Student: The target is the mitochondrial inner membrane protease ATP23 from Plasmodiophoridae: MSDVRGGGACSPKRSVLRTPVPCRSSNRIGCCTSRIVMGAGSDDDKRRHDTCEEWKNSAMKDAYVRFMVAAMATAGCRIDASYFKCQPCDRLVGGGLYYDDDGNSSVILCENRLTSESQTATVAAHELIHAFDNCRAHHDPGNLQHHACTEIRAASLSGDCRFMNEIMRGHYKVMKQHQACVRRRAILSVRMNPNCQNDEQAATAVDSVWDTCFADTAPFERLP

The starting nanobody is: QVQLQESGGGLVEAGGSLRLSCLGSGLKRPLSVTGWFRQAPGKEREFVASIRWSSGSTNYADSVKGRFTISRDNAKNTVYLQMSSLKPEDTAVYYCAGLRSFHQYVWGQGTQVTVSS

Predicted structure:
């Protein structure tokens, strides 16, 4: 009976391989906001949302996520479960740290990209490292070294670069190298900054802060 | 909601000049970085120039240094790209892009620049 408003699903253009009308990939999560589906996709969208909420609830009990939430509070930036929001995303990422127009932040968990409970916890931990970095110190978004530093830390401390994750990404022939994974991911992220001209500049920014930022395991005492 | 709108594109003869404008609307606070990018048919989008809000410092791709100047009018919330000594190779769709916050980018829809020989 209630053909509700479509629930925020992407794909009014009818393809998961295309951006929604009128999306541009200019924000980490803002482009793909709603999907009006004439029935079939609406049930799948609700199921994905409900699954994400279940995984979010489990992630809130994860030891690393709980530790980061406590660290945020100690640093003066108290957050709770409402800080994490399940919604569809048009980017090829599991989540992102989002700032609204008033400067308030939240962690977006991409319900159409996440594939497991453990991945959800890893993504949440990753974004909380960014949130912690922004809470404890001034972050200049246009400074490529600042960008590189928080990306090095997030990739390193979140568990995102564990060996099994590299196999899932198709890097079977390489030796397991945590540092190589962290470096690759940080460079890819810095390359997206509008102040970054090219791949060489991104790599230079990452390499220039590597020793300091890779060694900085705060709030942890050592690499978890 | 934050939007960027380019204007000032058009057809110009080689050696000529053109000034592009990037108007920001819906901004509660300044963009940390505003940049110009361009994409020629069949090619990847490439960096042209950028300007930082706080310092006013500028950055240019080698291919446009000495010919293009990026500037900002804070009162009008507008960033300009002054293009001089235009070449046919400068023909492209020009986009402005802005960095609002960490990982939050906004893009304009683009304006066509065509340099005839």
């Amino acid at each position: 009976m209630s053909d509700v408003r479509g629930g925020g699903a992407c794909s009014p253009k009818r393809s998961v391989l295309r951006t929604p009308v009128p999306c541009r990939s200019s924000n980490r999560i803002g482009c793909c906001t709603s999907r009006i589906v004439m029935g079939a996709g609406s049930d799948d969208d609700k199921r994905r949302h409900d699954t994400c909420e279940e995984w979010k609830n489990s992630a809130m009990k994860d030891a690393y996520v709980r530790f980061m939430v406590a660290a945020m509070a100690t640093a003066g930036c108290r957050i709770d479960a409402s800080y994490f929001k399940c919604q569809p995303c048009d980017r090829l990422v599991g989540g992102g740290l989002y700032y609204d127009d008033d400067g308030n932040s939240s962690v977006i968990l991409c319900e159409n990209r996440l594939t497991s409970e453990s991945q959800t916890a890893t993504v949440a931990a990753h974004e909380l490292i960014h949130a912690f970095d922004n809470c404890r110190a001034h972050h200049d978004p246009g400074n490529l070294q600042h960008h590189a530093c928080t990306e090095i830390r997030a990739a390193s401390l979140s568990g995102d670069c564990r060996f099994m994750n590299e196999i899932m990404r198709g890097h079977y022939k390489v030796m397991k190298q945590h540092q190589a994974c962290v470096r690759r991911r940080a460079i890819l992220s810095v390359r997206m900054n509008p102040n970054c001209q090219n791949d060489e500049q991104a790599a230079t920014a990452v390499d220039s802060v590597w020793d300091t930022c890779f060694a900085d395991t705060a709030p942890f005492e050592r690499l978890p | 909601q934050v939007q960027l709108q380019e204007s000032g594109g058009g057809l110009v003869e080689a050696g000529g000049s053109l000034r592009l404008s990037c108007l920001g609307s819906g901004l509660k606070r300044p963009l940390s970085v505003t940049g110009w990018f361009r994409q020629a048919p069949g090619k990847e989008r490439e960096f042209v120039a950028s300007i930082r809000w706080s310092s006013g410092s500028t950055n240019y791709a080698d291919s446009v240094k000495g010919r293009f100047t990026i500037s900002r009018d804070n009162a009008k919330n507008t960033v300009y790209l002054q293009m001089s000594s235009l070449k046919p190779e400068d023909t492209a769709v020009y986009y402005c892009a802005g960095l609002r916050s960490f990982h939050q980018y906004v893009w304009g829809q683009g304006t066509q620049v065509t340099v005839s020989s």

Tutor: All structures and binding outcomes here are computed predictions, not measurements.

Student: Numbering the nanobody sequentially, what comes of tyrosine in place of Phe102 and arginine in place of Tyr105?

Tutor: A large predicted loss. In the parent, our best design so far, Phe102 nestles among the target's His130, His139, His147 and Thr150, while Tyr105 lies against its Met192, Asn193 and Pro194. An added hydroxyl or charge may suit these sites poorly, but the variant cannot be placed reliably.

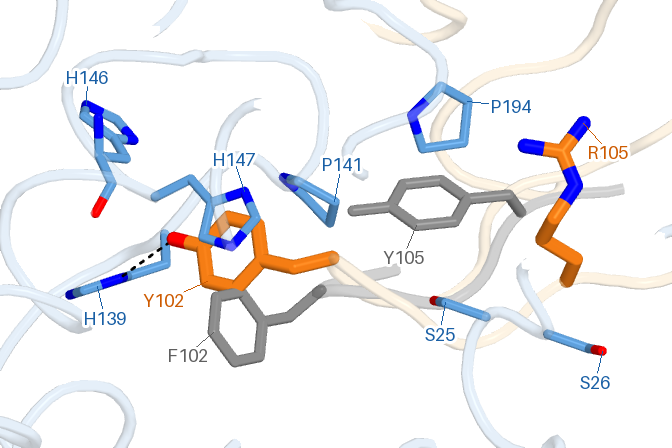
Tyrosine and arginine (orange) in place of binder Phe102 and Tyr105 (gray), with target residues including His139, His147 and Pro194 (blue). In every panel, a dashed line is a polar contact in that particular model; only those that persist from model to model count as bonds in the text.

Student: What about histidine in place of Lys28 and aspartate in place of His103?

Tutor: That is predicted to bind far worse. The parent's Lys28 forms a salt bridge with target Asp102, and its His103 hydrogen-bonds to target Glu151. The new contacts are uncertain, though losing a positive charge and bringing two acids together could both hurt.

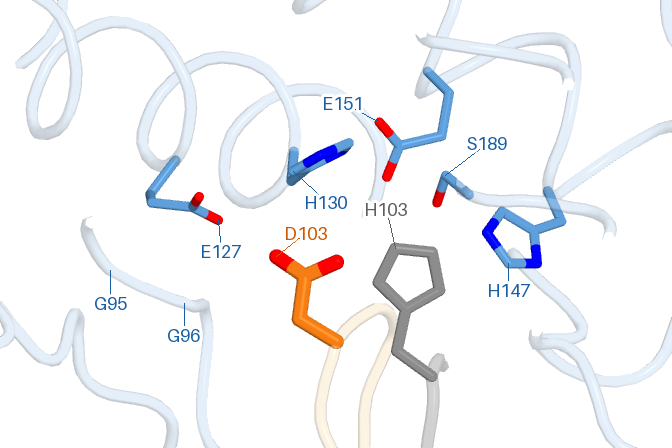
Aspartate in place of binder His103, with target His130, Glu151 and Ser189.

Student: And tyrosine in place of Val33, with isoleucine in place of Ser101?

Tutor: It underperforms in silico. Val33 touches target Pro194 and Asn195, whereas the tyrosine reaches target Asp140 and Gly142. Isoleucine keeps serine's contact with target Tyr99. The nanobody shifts, gaining contacts through its Phe102 and His103 but losing hydrogen bonds to target Asn195 and Gln197, perhaps a poor exchange.

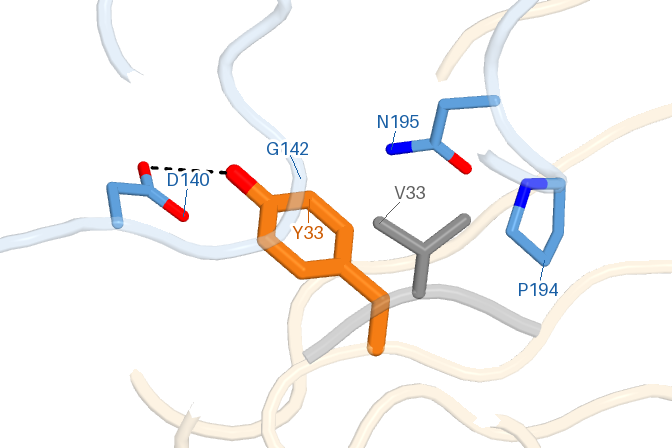
Tyrosine in place of binder Val33, with target Asp140, Gly142, Pro194 and Asn195.

Student: How does tyrosine in place of Ser32 fare alongside glutamate in place of Ser101?

Tutor: The pair is computed to be favorable and joins the parent. Each keeps its predecessor's target partner, Pro141 for Tyr32 and Tyr99 for Glu101. As the nanobody moves, its Arg29 gains a hydrogen bond to the backbone of target Asp101, and its Asn59 switches hydrogen-bond partners from target Gln197 to Asn195. Aromatic rings stack well on proline, which may help, but either substitution could be responsible.

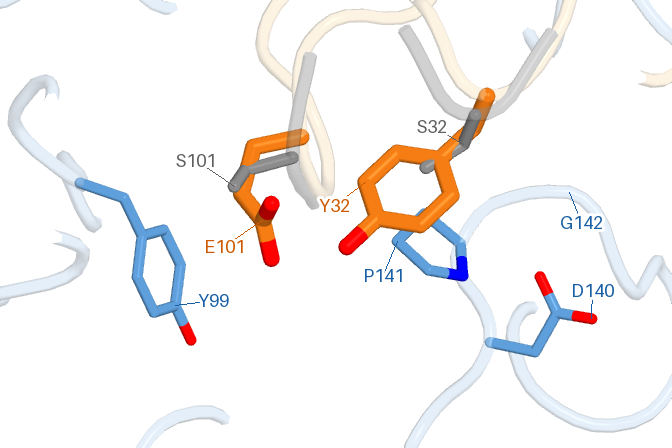
Tyrosine and glutamate in place of binder Ser32 and Ser101, with target Tyr99 and Pro141.

Student: What follows from leucine in place of Tyr32 and tryptophan in place of Phe102?

Tutor: A much poorer predicted binder, with no dependable structure. Leucine removes the ring beside target Pro141, and tryptophan may be too bulky for the histidine-lined site that holds phenylalanine.

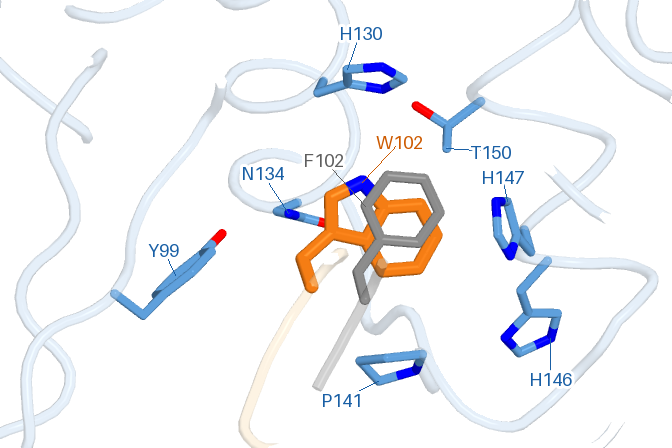
Tryptophan in place of binder Phe102, with target His130, His147 and Thr150.

Student: How about tyrosine in place of Arg52 and isoleucine in place of Leu99?

Tutor: This outperforms the parent in silico, and both substitutions carry forward. Arg52 forms a salt bridge with target Asp140. Tyrosine instead hydrogen-bonds to that acid and to the backbone of target Gly142 and Asn143, while resting against Asp140 and Gly142. Isoleucine retains leucine's contacts with target Pro141 and Pro194. The nanobody's position changes, costing its Val33 a contact and its Asn59 a hydrogen bond. Tyrosine's fit to the target loop plausibly outweighs this, though isoleucine may contribute.

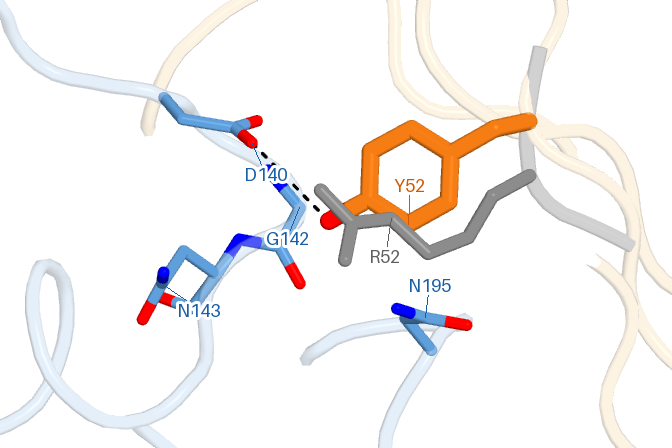
Tyrosine in place of binder Arg52, with target Asp140, Gly142 and Asn143.

Student: What happens with threonine in place of Tyr32 and proline in place of Tyr105?

Tutor: Predicted binding falls sharply. The parent's tyrosines cover target Pro141 and the stretch from Met192 to Pro194. Smaller residues probably cover less, and proline may distort the binder's loop, but the variant's arrangement is unresolved.

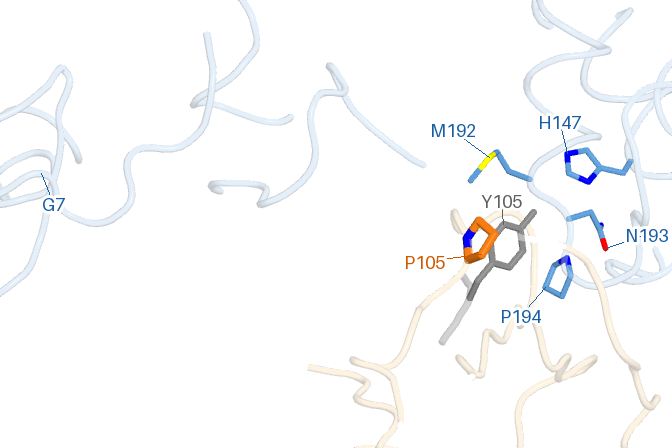
Proline in place of binder Tyr105, with target Met192, Asn193 and Pro194.

Student: And arginine in place of Ser50, with glutamine in place of Arg100?

Tutor: That is computed to be strongly unfavorable. Ser50 hydrogen-bonds to target Asn195, and Arg100 pairs with target Asp101. Without a trustworthy new structure, crowding by the long arginine is only a guess, although neutral glutamine cannot preserve a salt bridge.

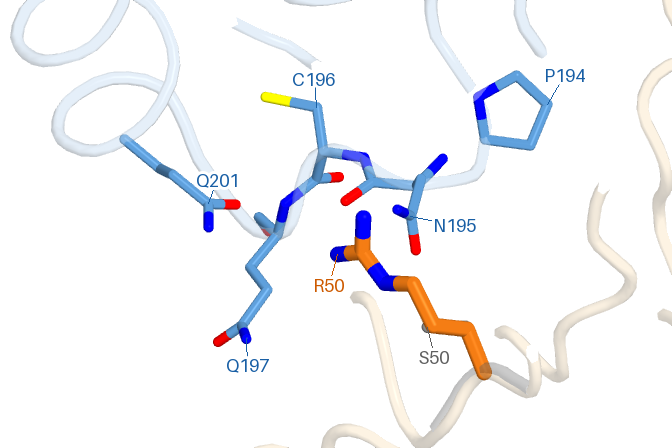
Arginine in place of binder Ser50, overlaid on the parent's pose, with target Asn195 and Gln197.

Student: What does the trial with alanine in place of Tyr32 and arginine in place of Tyr52 give?

Tutor: A large predicted loss. Alanine still touches target Pro141, arginine restores the salt bridge to target Asp140, and the shifted nanobody picks up contacts elsewhere. However, the ring against Pro141 and the backbone hydrogen bonds to target Gly142 and Asn143 disappear, suggesting that close fit matters more here than charge pairing.

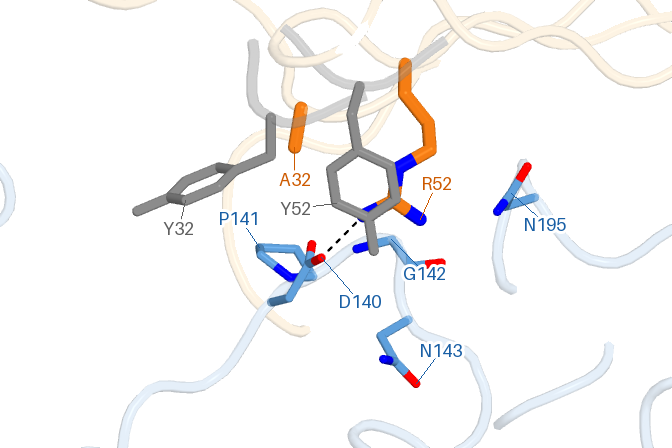
Alanine and arginine in place of binder Tyr32 and Tyr52, with target Asp140 through Asn143.

Student: What about lysine in place of Ile99 and phenylalanine in place of Tyr105?

Tutor: It underperforms badly in silico, leaving its contacts in doubt. Ile99 sits against target Pro141 and Pro194, nonpolar surroundings that probably disfavor a charge. Phenylalanine keeps the ring that meets target Met192 through Pro194, but the missing hydroxyl could matter too.

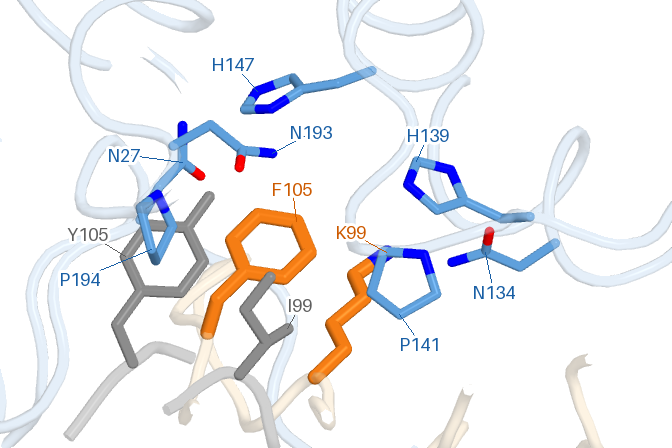
Lysine and phenylalanine in place of binder Ile99 and Tyr105, with target Pro141, Asn193 and Pro194.

Student: How do phenylalanine in place of Tyr52 and lysine in place of Gly98 fare?

Tutor: They make a far poorer predicted binder, with no convincing placement. Phenylalanine lacks the hydroxyl available for hydrogen bonds to the target's Asp140 loop. Gly98 only grazes target Pro194, yet lysine there might crowd the interface or reshape the binder's loop.

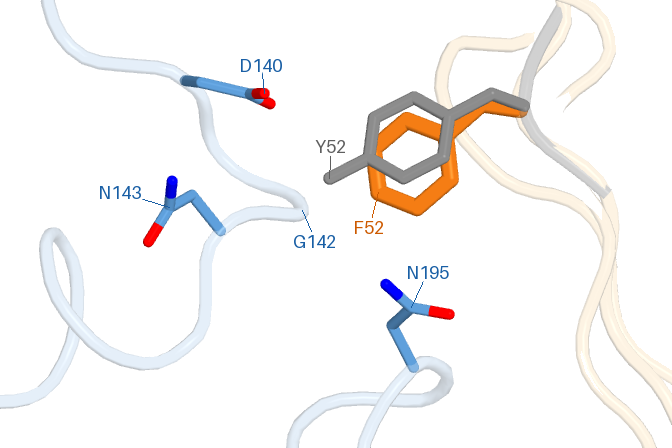
Phenylalanine in place of binder Tyr52, overlaid on the parent's pose, with target Asp140, Gly142 and Asn143.

Student: And threonine in place of Asn59, with tyrosine in place of His103?

Tutor: The predicted loss is steep. Asn59 merely brushes target Asn195 and Gln197, whereas His103 hydrogen-bonds to target Glu151 and Ser189. A larger ring disrupting those bonds seems the likelier cause, though the new geometry is too uncertain to tell.

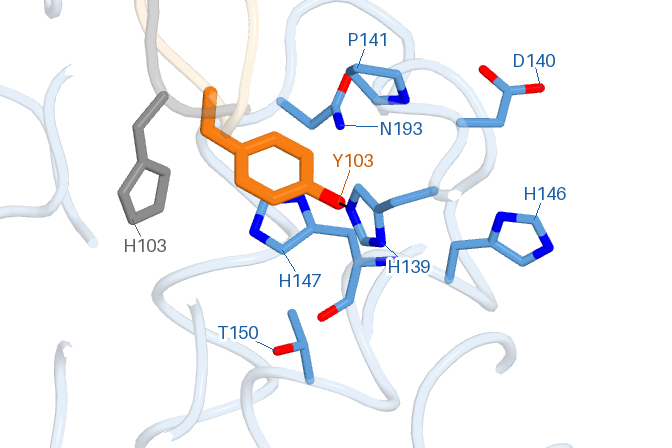
Tyrosine in place of binder His103, with target His139, His147 and Thr150.

Student: What comes of lysine in place of Tyr52 and leucine in place of Ala97?

Tutor: The variant is predicted to bind much worse, and how it would sit is unclear. Lysine could pair with target Asp140 but is unlikely to reproduce tyrosine's fit along that loop. Leucine may overfill the spot where Ala97 meets target Pro194.

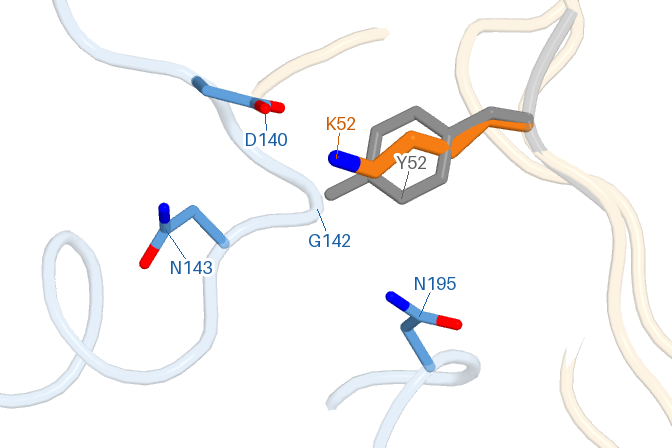
Lysine in place of binder Tyr52, overlaid on the parent's pose, with target Asp140, Gly142 and Asn143.

Student: What about proline in place of Tyr32 and glycine in place of Glu101?

Tutor: Together they are computed to be highly unfavorable. Proline maintains contact with target Pro141, but glycine gives up target Tyr99 and only skims Pro141. The nanobody moves, and its Tyr52 loses the hydrogen bond to target Asp140. Reduced packing or altered loop flexibility could explain this.

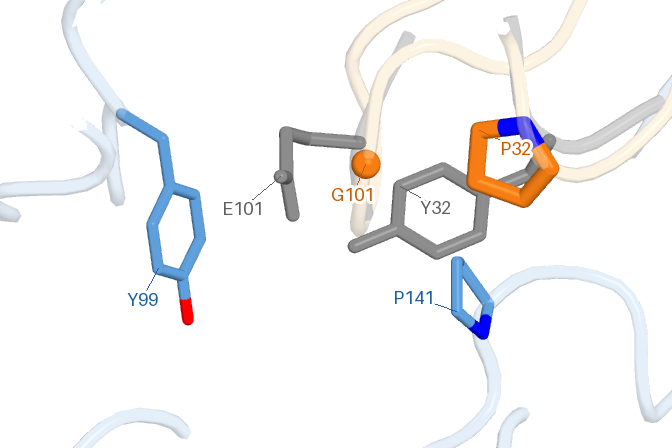
Proline and glycine in place of binder Tyr32 and Glu101, with target Tyr99 and Pro141.

Student: Which design is best overall?

Tutor: The one carrying Tyr32, Tyr52, Ile99 and Glu101, a far better predicted binder than the starting nanobody: QVQLQESGGGLVEAGGSLRLSCLGSGLKRPLYVTGWFRQAPGKEREFVASIYWSSGSTNYADSVKGRFTISRDNAKNTVYLQMSSLKPEDTAVYYCAGIREFHQYVWGQGTQVTVSS

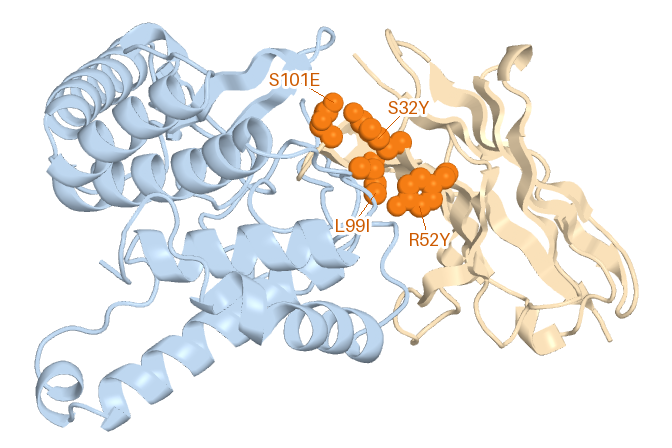
The final complex, with the target pale blue, the binder pale orange and the substituted side chains as orange spheres.

Student: So what does this target want from a binder?

Tutor: The predictions favor rings and nonpolar side chains around the target's Pro141 and Pro194: binder Tyr32 on the former, Phe37, Ala97 and Tyr105 on the latter, and Ile99 touching both. They also favor a hydroxyl-bearing ring at binder position 52 for the target's Asp140 loop, phenylalanine at 102 among the target's histidines, and histidine at 103 for its Glu151 and Ser189.

Elsewhere, the binder's positive Lys28 and Arg100 meet target Asp102 and Asp101, its small Ser50 hydrogen-bonds to target Asn195, and its Glu101 and Gln104 lie against target Tyr99.

The predictions disfavor variants that add bulk at binder positions 33, 50, 97, 98, 102 or 103, put a charge at 99 or an acid at 103, or give up tyrosine at 32, 52 or 105. Because every substitution comes paired with another, each single-position preference remains an inference.